Target, an AAA family ATPase from Schleiferilactobacillus harbinensis: MVASNIFELIGVSGAGKTTWAKEQKHVVDLSSDAIRDELCKQAGIYPLYDQPPAMVKRTNAQVFAVLHARLEAALRANQEKIIIDATNLNQARRTALYKRVKLLAPTCRVFAIVFPTPPLPELVRRVTHRGIHDVPAAGLAAQLAAFEAPEQFVDCDYVIHF

Starting minibinder: MSLKDLKNPDKQGVELENALVDLIVAAINKPGLTFEQRKKAATVLVDISEEDVETIIDDLQKAPDLDDKEDQYETLAEKFEKYIEARKQ

In silico complex, binder last:
């Protein structure tokens, strides 16, 4: 029986997650940035981070709801290779997802792939010169502070450190 | 996990696949690899099909014992990368 391999990328914006994810062939690539762009386009929101904080929070919650629904659909469709391209910094959220995917697909393998944080000058350059996907300095600082390391058999089956 | 687990006649199917995955992950995590090397090795892990796993396990089960020396994991990752590259052509 074919087992689904789920590659959950963990790292701050600008760490290289999307670049690596796009290099992989024959995968279901679930990108929070892509879903956010879809939702904002549909709602006519440009730019998202100029909106009231409540709207930003609602939109981001909707992004994750869509991402999780697509992940579950991919598992029900027996997709063999799935990438979750998001910051995925919070351990409690990773743990909840891990338990959910194990319930849906008991034979799946969840790989937590931890991207190192680039040196700060490089990271700032990457996230502040992205056009419509700019991450403000306060958002980057929040991401750096929010990182929680994955733990084998708590929120993943395998831990890989890039 | 070790190559002994791959040669255990009582292990079959998913148990062998998991043993191989354990070895690949260990190879990716080996100290001394660069960021670029780890990304390449992880691409190999992503690309491995069920058929590739079966072939790799068969080859390893027929090979003489590999030593558990420090450079074993780097060599294993390079072997897997070359193996997958050859099958794509």
């Amino acid at each position: 029986m074919v087992a689904s391999n789920i590659f959950e990328l963990i790292g701050v914006s600008g760490a290289g997650k999307t670049t690596w994810a796009k290099e992989q062939k024959h995968v279901v690539d679930l990108s929070s940035d892509a879903i956010r762009d879809e939702l904002c386009k549909q709602a006519g929101i440009y730019p998202l981070y100029d909106q009231p904080p409540a709207m930003v929070k609602r939109t981001n919650a909707q992004v994750f709801a869509v991402l999780h629904a697509r992940l579950e659909a991919a598992l029900r469709a027996n997709q063999e290779k799935i990438i979750i391209d998001a910051t995925n910094l919070n351990q409690a959220r990773r743990t909840a997802l891990y338990k959910r995917v194990k319930l849906l697909a008991p034979t799946c393998r969840v790989f937590a792939i931890v991207f190192p944080t680039p040196p700060l000058p490089e990271l700032v350059r990457r996230v502040t010169h992205r056009g419509i996907h700019d991450v403000p300095a306060a958002g980057l600082a929040a991401q750096l502070a929010a990182f929680e390391a994955p733990e084998q058999f708590v929120d993943c089956d395998y831990v890989i450190h890039f | 996990m070790s190559l002994k687990d791959l040669k255990n006649p009582d292990k079959q199917g998913v148990e062998l696949e998991n043993a191989l995955v354990d070895l690949i992950v260990a190879a990716i995590n080996k100290p001394g690899l660069t960021f670029e090397q780890r990304k390449k090795a992880a691409t190999v892990l992503v690309d491995i099909s069920e058929e590739d796993v079966e072939t790799i396990i068969d080859d390893l089960q027929k090979a003489p014992d590999l030593d558990d020396k420090e450079d074993q994991y780097e060599t294993l990752a390079e072997k897997f990368e070359k193996y997958i590259e050859a099958r794509k052509q």

All structures and outcomes here are computed rather than measured, and real binding may differ.

## Trial 1: E50A

E50A left the modelled interface about the same. In the binder's second helix, E50 had only grazed the target's V2, and alanine made no steady contact, so there was apparently little to lose. The starting design remained the template, the best design so far and the basis for the next edit.

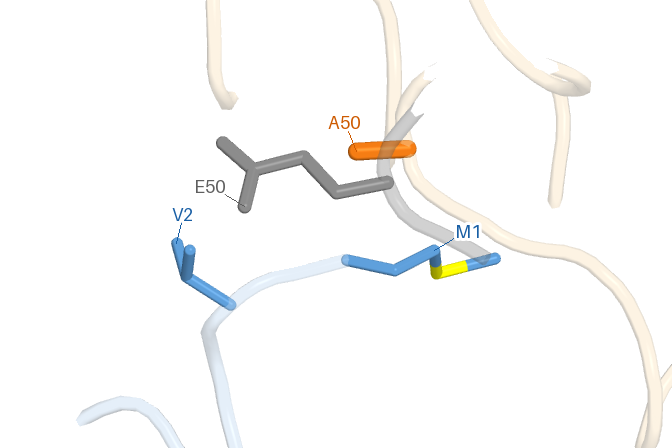
E50A near the target's M1 and V2, with the old side chain in gray, the new one in orange and target residues in blue. Throughout, dashed lines are the polar contacts of just the one model drawn; the text counts only contacts that most of the models share.

## Trial 2: K39F + V46S

With K39F + V46S, both in helix 2, the modelled interface held level. Phenylalanine kept lysine's backbone hydrogen bond to the target's W20 and its packing against W20 and F162, and also reached T19 and E23. Serine preserved valine's contacts with the target's F7, W20 and K81, adding a hydrogen bond to Q24.

Elsewhere, the binder's V14 and E17 met the target's N-terminus, while its F35 lost touch with F115. The added contacts brought no net benefit, and neither edit was kept.

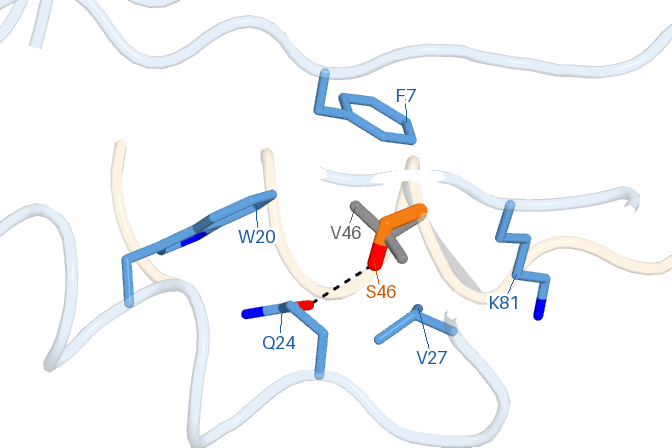
V46S among the target's F7, W20, Q24, V27 and K81.

## Trial 3: N18Q

N18Q made no appreciable difference to the modelled interface. From helix 1, asparagine had hydrogen-bonded to R109 on a target strand. Glutamine, with the same amide on a longer arm, bonded to both R109 and Y158. An exposed hydrogen bond competes with water, which may explain why the extra one counted for little. The template kept N18.

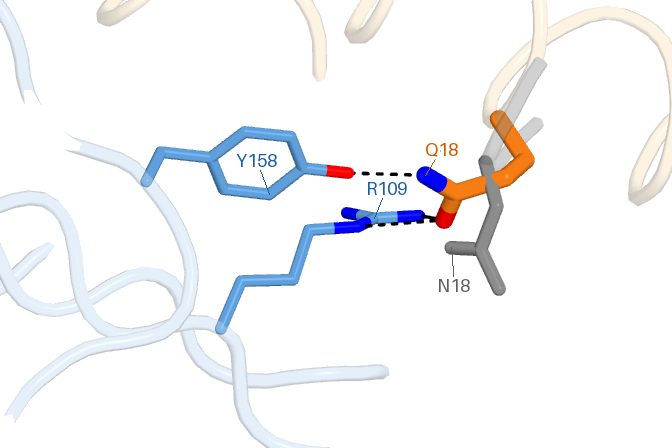
N18Q beside the target's R109 and Y158.

## Trial 4: K39R

The modelled interface was essentially unchanged by K39R. Arginine retained the contacts with the target's W20 and F162 and formed a salt bridge with E23, although the binder's F35 came away from F115. Lysine, phenylalanine and arginine can all lay a broad nonpolar surface against aromatic rings, and this seemed more relevant than charge. The edit was not carried forward.

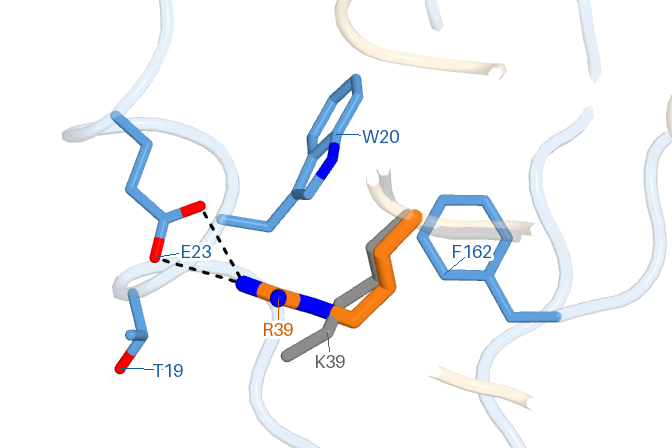
K39R with the target's T19, W20, E23 and F162.

## Trial 5: E17D

After E17D, the modelled interface stood about where it had been. Glutamate in helix 1 had formed a salt bridge with the target's R109, which the shorter aspartate scarcely reached. That bridge therefore appeared dispensable, at least with the binder's N18 still next door. E17 stayed in the template.

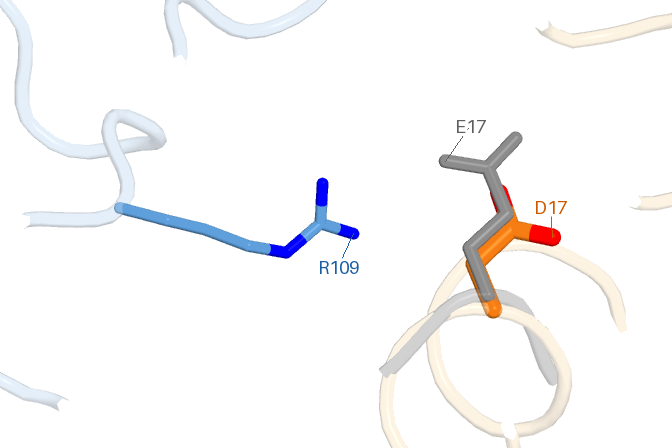
E17D facing the target's R109.

## Trial 6: I28L + D47E

I28L + D47E neither improved nor worsened the modelled interface. In helix 1, leucine rested on the target's I160 as isoleucine had, a conservative exchange at a hydrophobic contact. In helix 2, D47 had only brushed the target's K25 and K81, whereas glutamate made a backbone hydrogen bond with K81. The binder's V14 and E17 also picked up contacts at the target's N-terminus. Both edits were set aside.

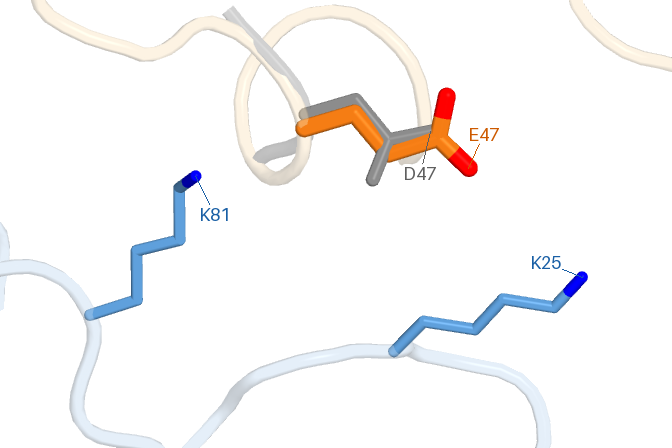
D47E near the target's K25 and K81.

## Trial 7: N18Q + A42P

The modelled interface deteriorated sharply with N18Q + A42P. Q18 hydrogen-bonded to the target's Y158 in place of R109. In helix 2, A42 had nestled against the target's W20 and F162, but proline touched only F162, and the binder's neighbouring T43 lost its hydrogen bond and packing with Q24.

Since N18Q alone had been tolerated, proline was the likely cause. It lacks the backbone NH that a helix uses for hydrogen bonding, and it may have distorted this stretch. The pair was rejected.

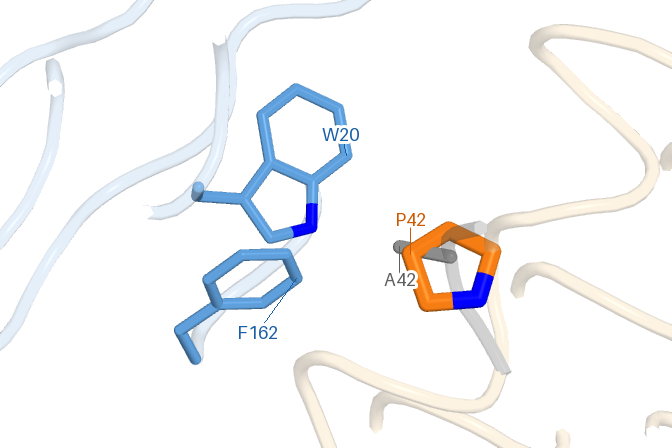
A42P against the target's W20 and F162.

## Trial 8: V21L + R38A

V21L + R38A caused a large deterioration in the modelled interface. V21 in helix 1 had packed against the target's R109, F111 and Y158, and R38 in helix 2 had lain against its terminal F162. The variant could not be placed on the target with confidence, so its contacts could not be read. Leucine may have crowded a site suited to valine, or alanine may have removed needed support, but the trial could not separate the two. The template stayed as it was.

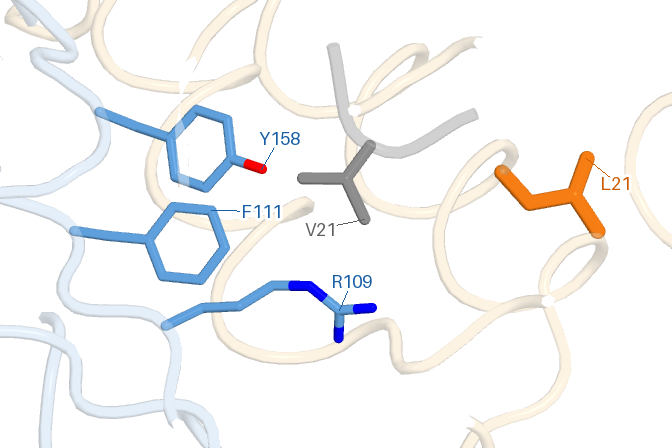
V21L laid onto the earlier pose, with the target's R109, F111 and Y158.

## Trial 9: F35L

F35L had little effect on the modelled interface. Early in helix 2, phenylalanine had touched the target's F115, P116 and F162. The smaller leucine gave up F115 but still covered the other two, suggesting that an aromatic ring was unnecessary here. The template retained F35.

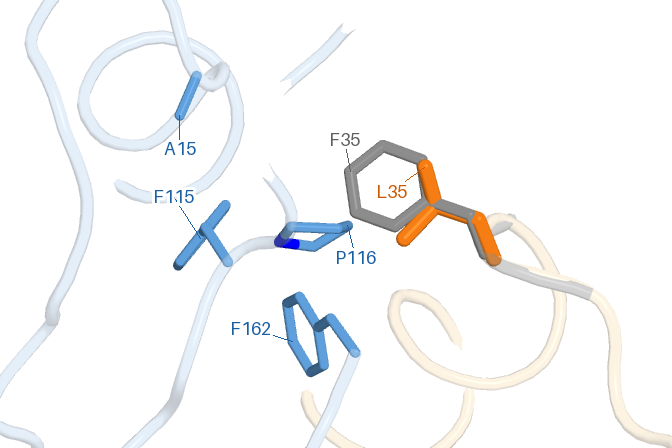
F35L near the target's A15, F115, P116 and F162.

## Trial 10: P64L

With P64L, the modelled interface improved. Position 64 lay in helix 3, and neither proline nor leucine made steady contact with the target. The differences appeared along helix 2, where the binder's S49 gained a hydrogen bond to the target's E80, and E50 gained a hydrogen bond to H26 and a salt bridge with K81. The binder's V46 lost its backbone hydrogen bond to K81.

The effect was presumably indirect. Leucine suits a helix better than proline and may have altered how the binder's helices settled together. This variant became the template.

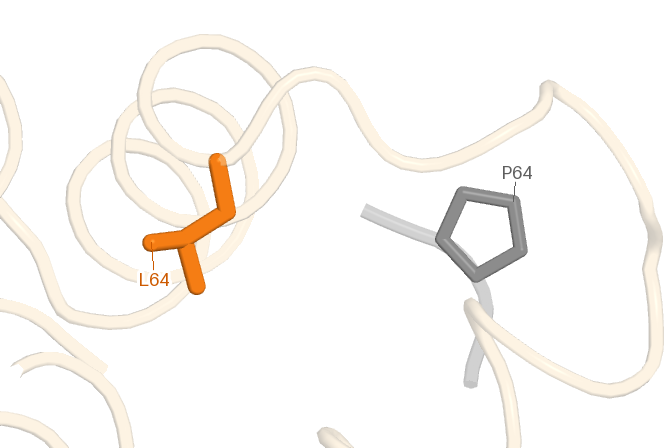
P64L with the old binder laid onto the new pose and no target residue close enough to draw.

## Trial 11: N18E + K39M

N18E + K39M produced a modelled interface comparable to the new template's. Despite its complementary charge, E18 hardly touched the target's R109, and asparagine's hydrogen bond was lost. Methionine reproduced lysine's contacts with the target's W20 and F162, consistent with position 39 working through its nonpolar length and its backbone. Neither edit was adopted.

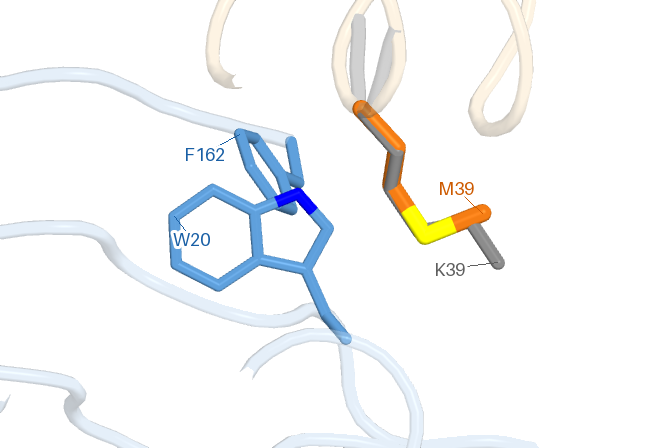
K39M against the target's W20 and F162.

## Trial 12: F35K + K39F

The modelled interface showed no real change with F35K + K39F. K35 abandoned the packing against the target's F115, P116 and F162 and put a positive charge near R126, normally an unfavorable arrangement. F39 kept the contacts with W20 and F162 and extended to F115, while the binder's E50 lost its hydrogen bond to H26. The new ring may have compensated for the one removed a helical turn away, though F35K was not tested alone. The template was unchanged.

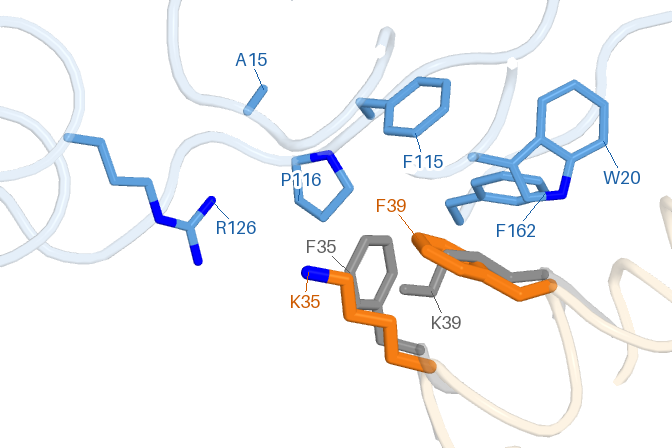
F35K + K39F with the target's A15, W20, F115, P116, R126 and F162.

## Trial 13: N18D + E50T

Under N18D + E50T, the modelled interface remained on a par with the template's. D18 turned the hydrogen bond with the target's R109 into a salt bridge. T50 lost glutamate's contacts with the target's H26 and replaced the salt bridge to K81 with a hydrogen bond and packing. The binder's S49 also let go of E80. Gains and losses may have cancelled, or these polar contacts may each have mattered little. The edits were dropped.

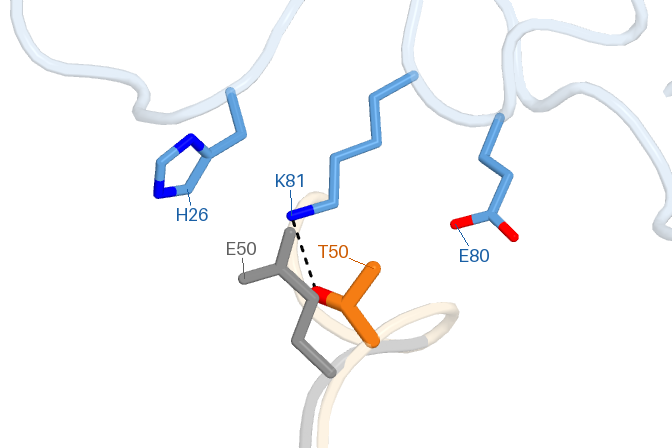
E50T beside the target's H26, E80 and K81.

## Trial 14: K7Y

K7Y did not noticeably shift the modelled interface. Lysine, in a loop near the binder's N-terminus, had made only a glancing contact with the target's V2. Tyrosine found no steady partner, so its larger surface apparently went unused. K7 was retained.

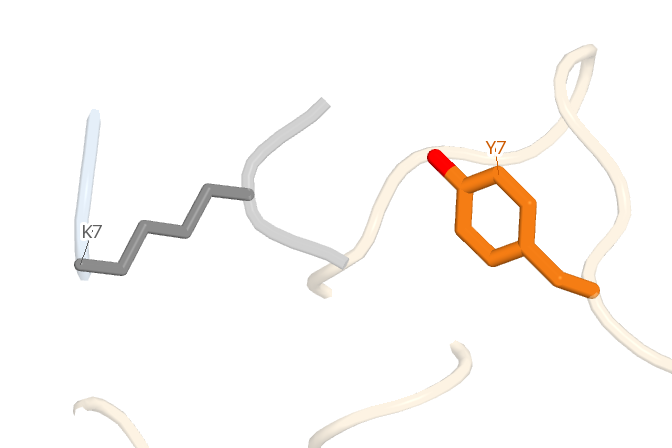
K7Y with the old binder laid onto the new pose and no target residue within drawing range.

## Trial 15: R38F

R38F made the modelled interface deteriorate severely. Arginine had packed against the target's F162, and with phenylalanine there was no longer a reliable placement for the binder. An aromatic pair might look attractive, but both variants lacking R38 had fared badly, and this one isolated the position. Arginine's flexible reach or its charge may have mattered beside the target's C-terminus, although the contacts did not establish why. The template kept R38.

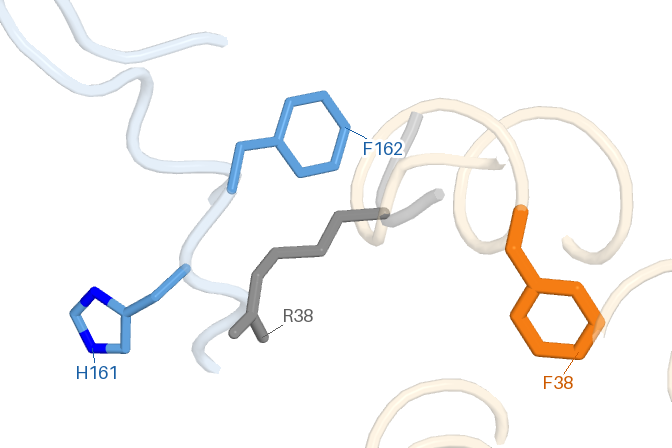
R38F laid onto the earlier pose, next to the target's H161 and F162.

## Trial 16: D47N + E81K

D47N + E81K improved the modelled interface. In the template, D47 had formed a salt bridge with the target's K81, and the neutral asparagine made a hydrogen bond there instead. The binder's own position 81, in helix 4, had no steady target contact before or after. The binder's N8 gained a hydrogen bond to the backbone of the target's M1, while E50 lost its bond to H26.

Both edits made the binder less negative, but the contacts did not clearly explain the gain, and neither edit could be credited alone. Both entered the template.

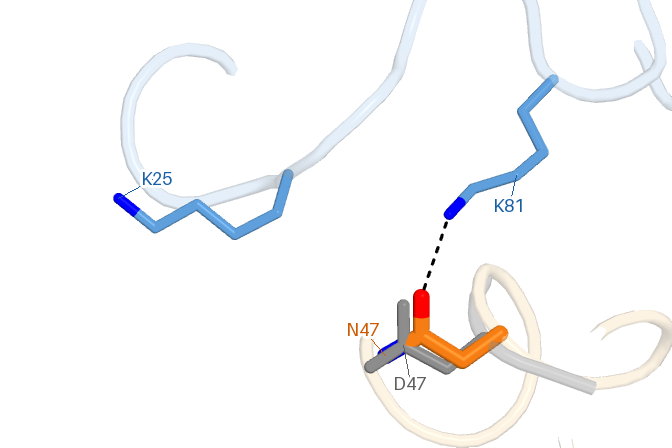
D47N near the target's K25 and K81.

## Trial 17: I56V + D59N

The modelled interface was much the same after I56V + D59N. Both positions lay in helix 3, without steady target contact in either version. The hydrogen bond from the binder's N8 to the target's M1 disappeared at no evident cost, suggesting that it contributed little. Neither edit was retained.

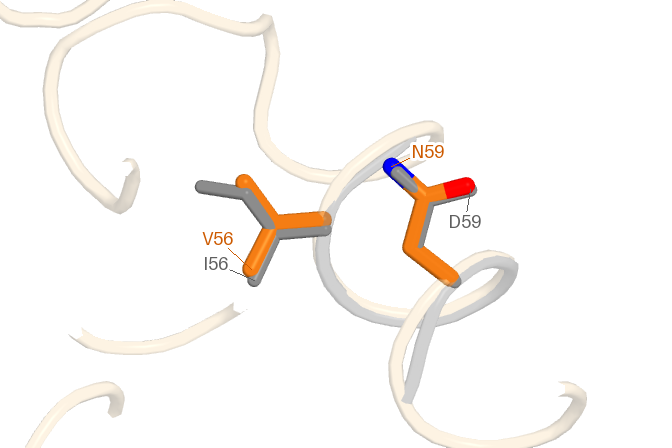
I56V + D59N, with no target residue near enough to show.

## Trial 18: A42S

A42S left the modelled interface effectively as it was. Serine sat against the target's W20 and F162 just as alanine had. Unlike proline, it preserved the backbone NH while adding little bulk, which probably explained why it was tolerated. The template kept A42.

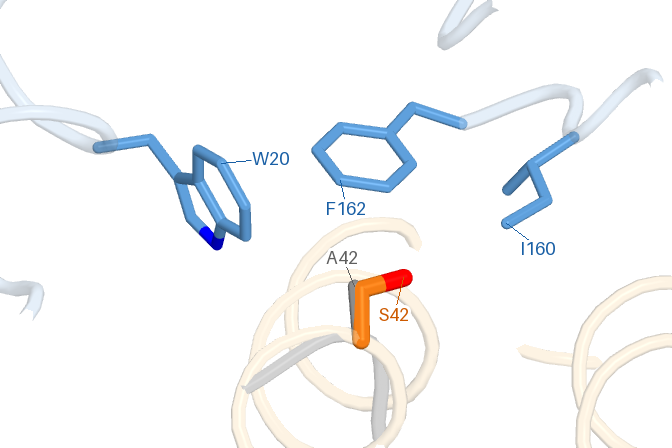
A42S among the target's W20, I160 and F162.

## The final design and the target's preferences

The best design was the template from trial 16, carrying D47N + P64L + E81K. Its modelled interface was confidently predicted and greatly improved over the starting one.

Final sequence: MSLKDLKNPDKQGVELENALVDLIVAAINKPGLTFEQRKKAATVLVNISEEDVETIIDDLQKALDLDDKEDQYETLAEKFKKYIEARKQ

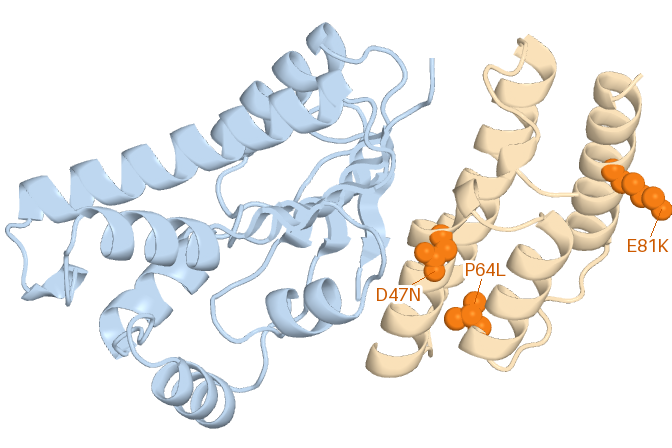
The whole final complex, with the target in pale blue, the binder in pale orange and side chains that differ from the start as orange spheres.

The predictions favored a binder that covered the target's hydrophobic surface with two helices. In helix 1, V21, V25 and I28 supplied aliphatic side chains for the target's F111, Y158 and I160, while N29 hydrogen-bonded to the backbone of V159 and H161. In helix 2, F35, R38, K39 and A42 gathered around the target's F162, T43 bonded to Q24, and L45 and V46 covered F7. Positions 25, 29, 43 and 45 were never varied, so their roles rested on contacts alone.

On the binder, the predictions supported arginine at 38, a small residue at 42, and a long or aromatic side chain at 39 to meet the target's W20. Leucine served at 28 and 35. Polar residues at 17 and 18, facing the target's R109, and at 47 and 50, facing its K81, were forgiving, and extra polar contacts did not reliably help. Away from the interface, leucine was preferred to proline at 64, and lysine at 81 was favored in combination with asparagine at 47. The changes to avoid were replacing R38, putting proline at 42 and, less certainly, enlarging V21.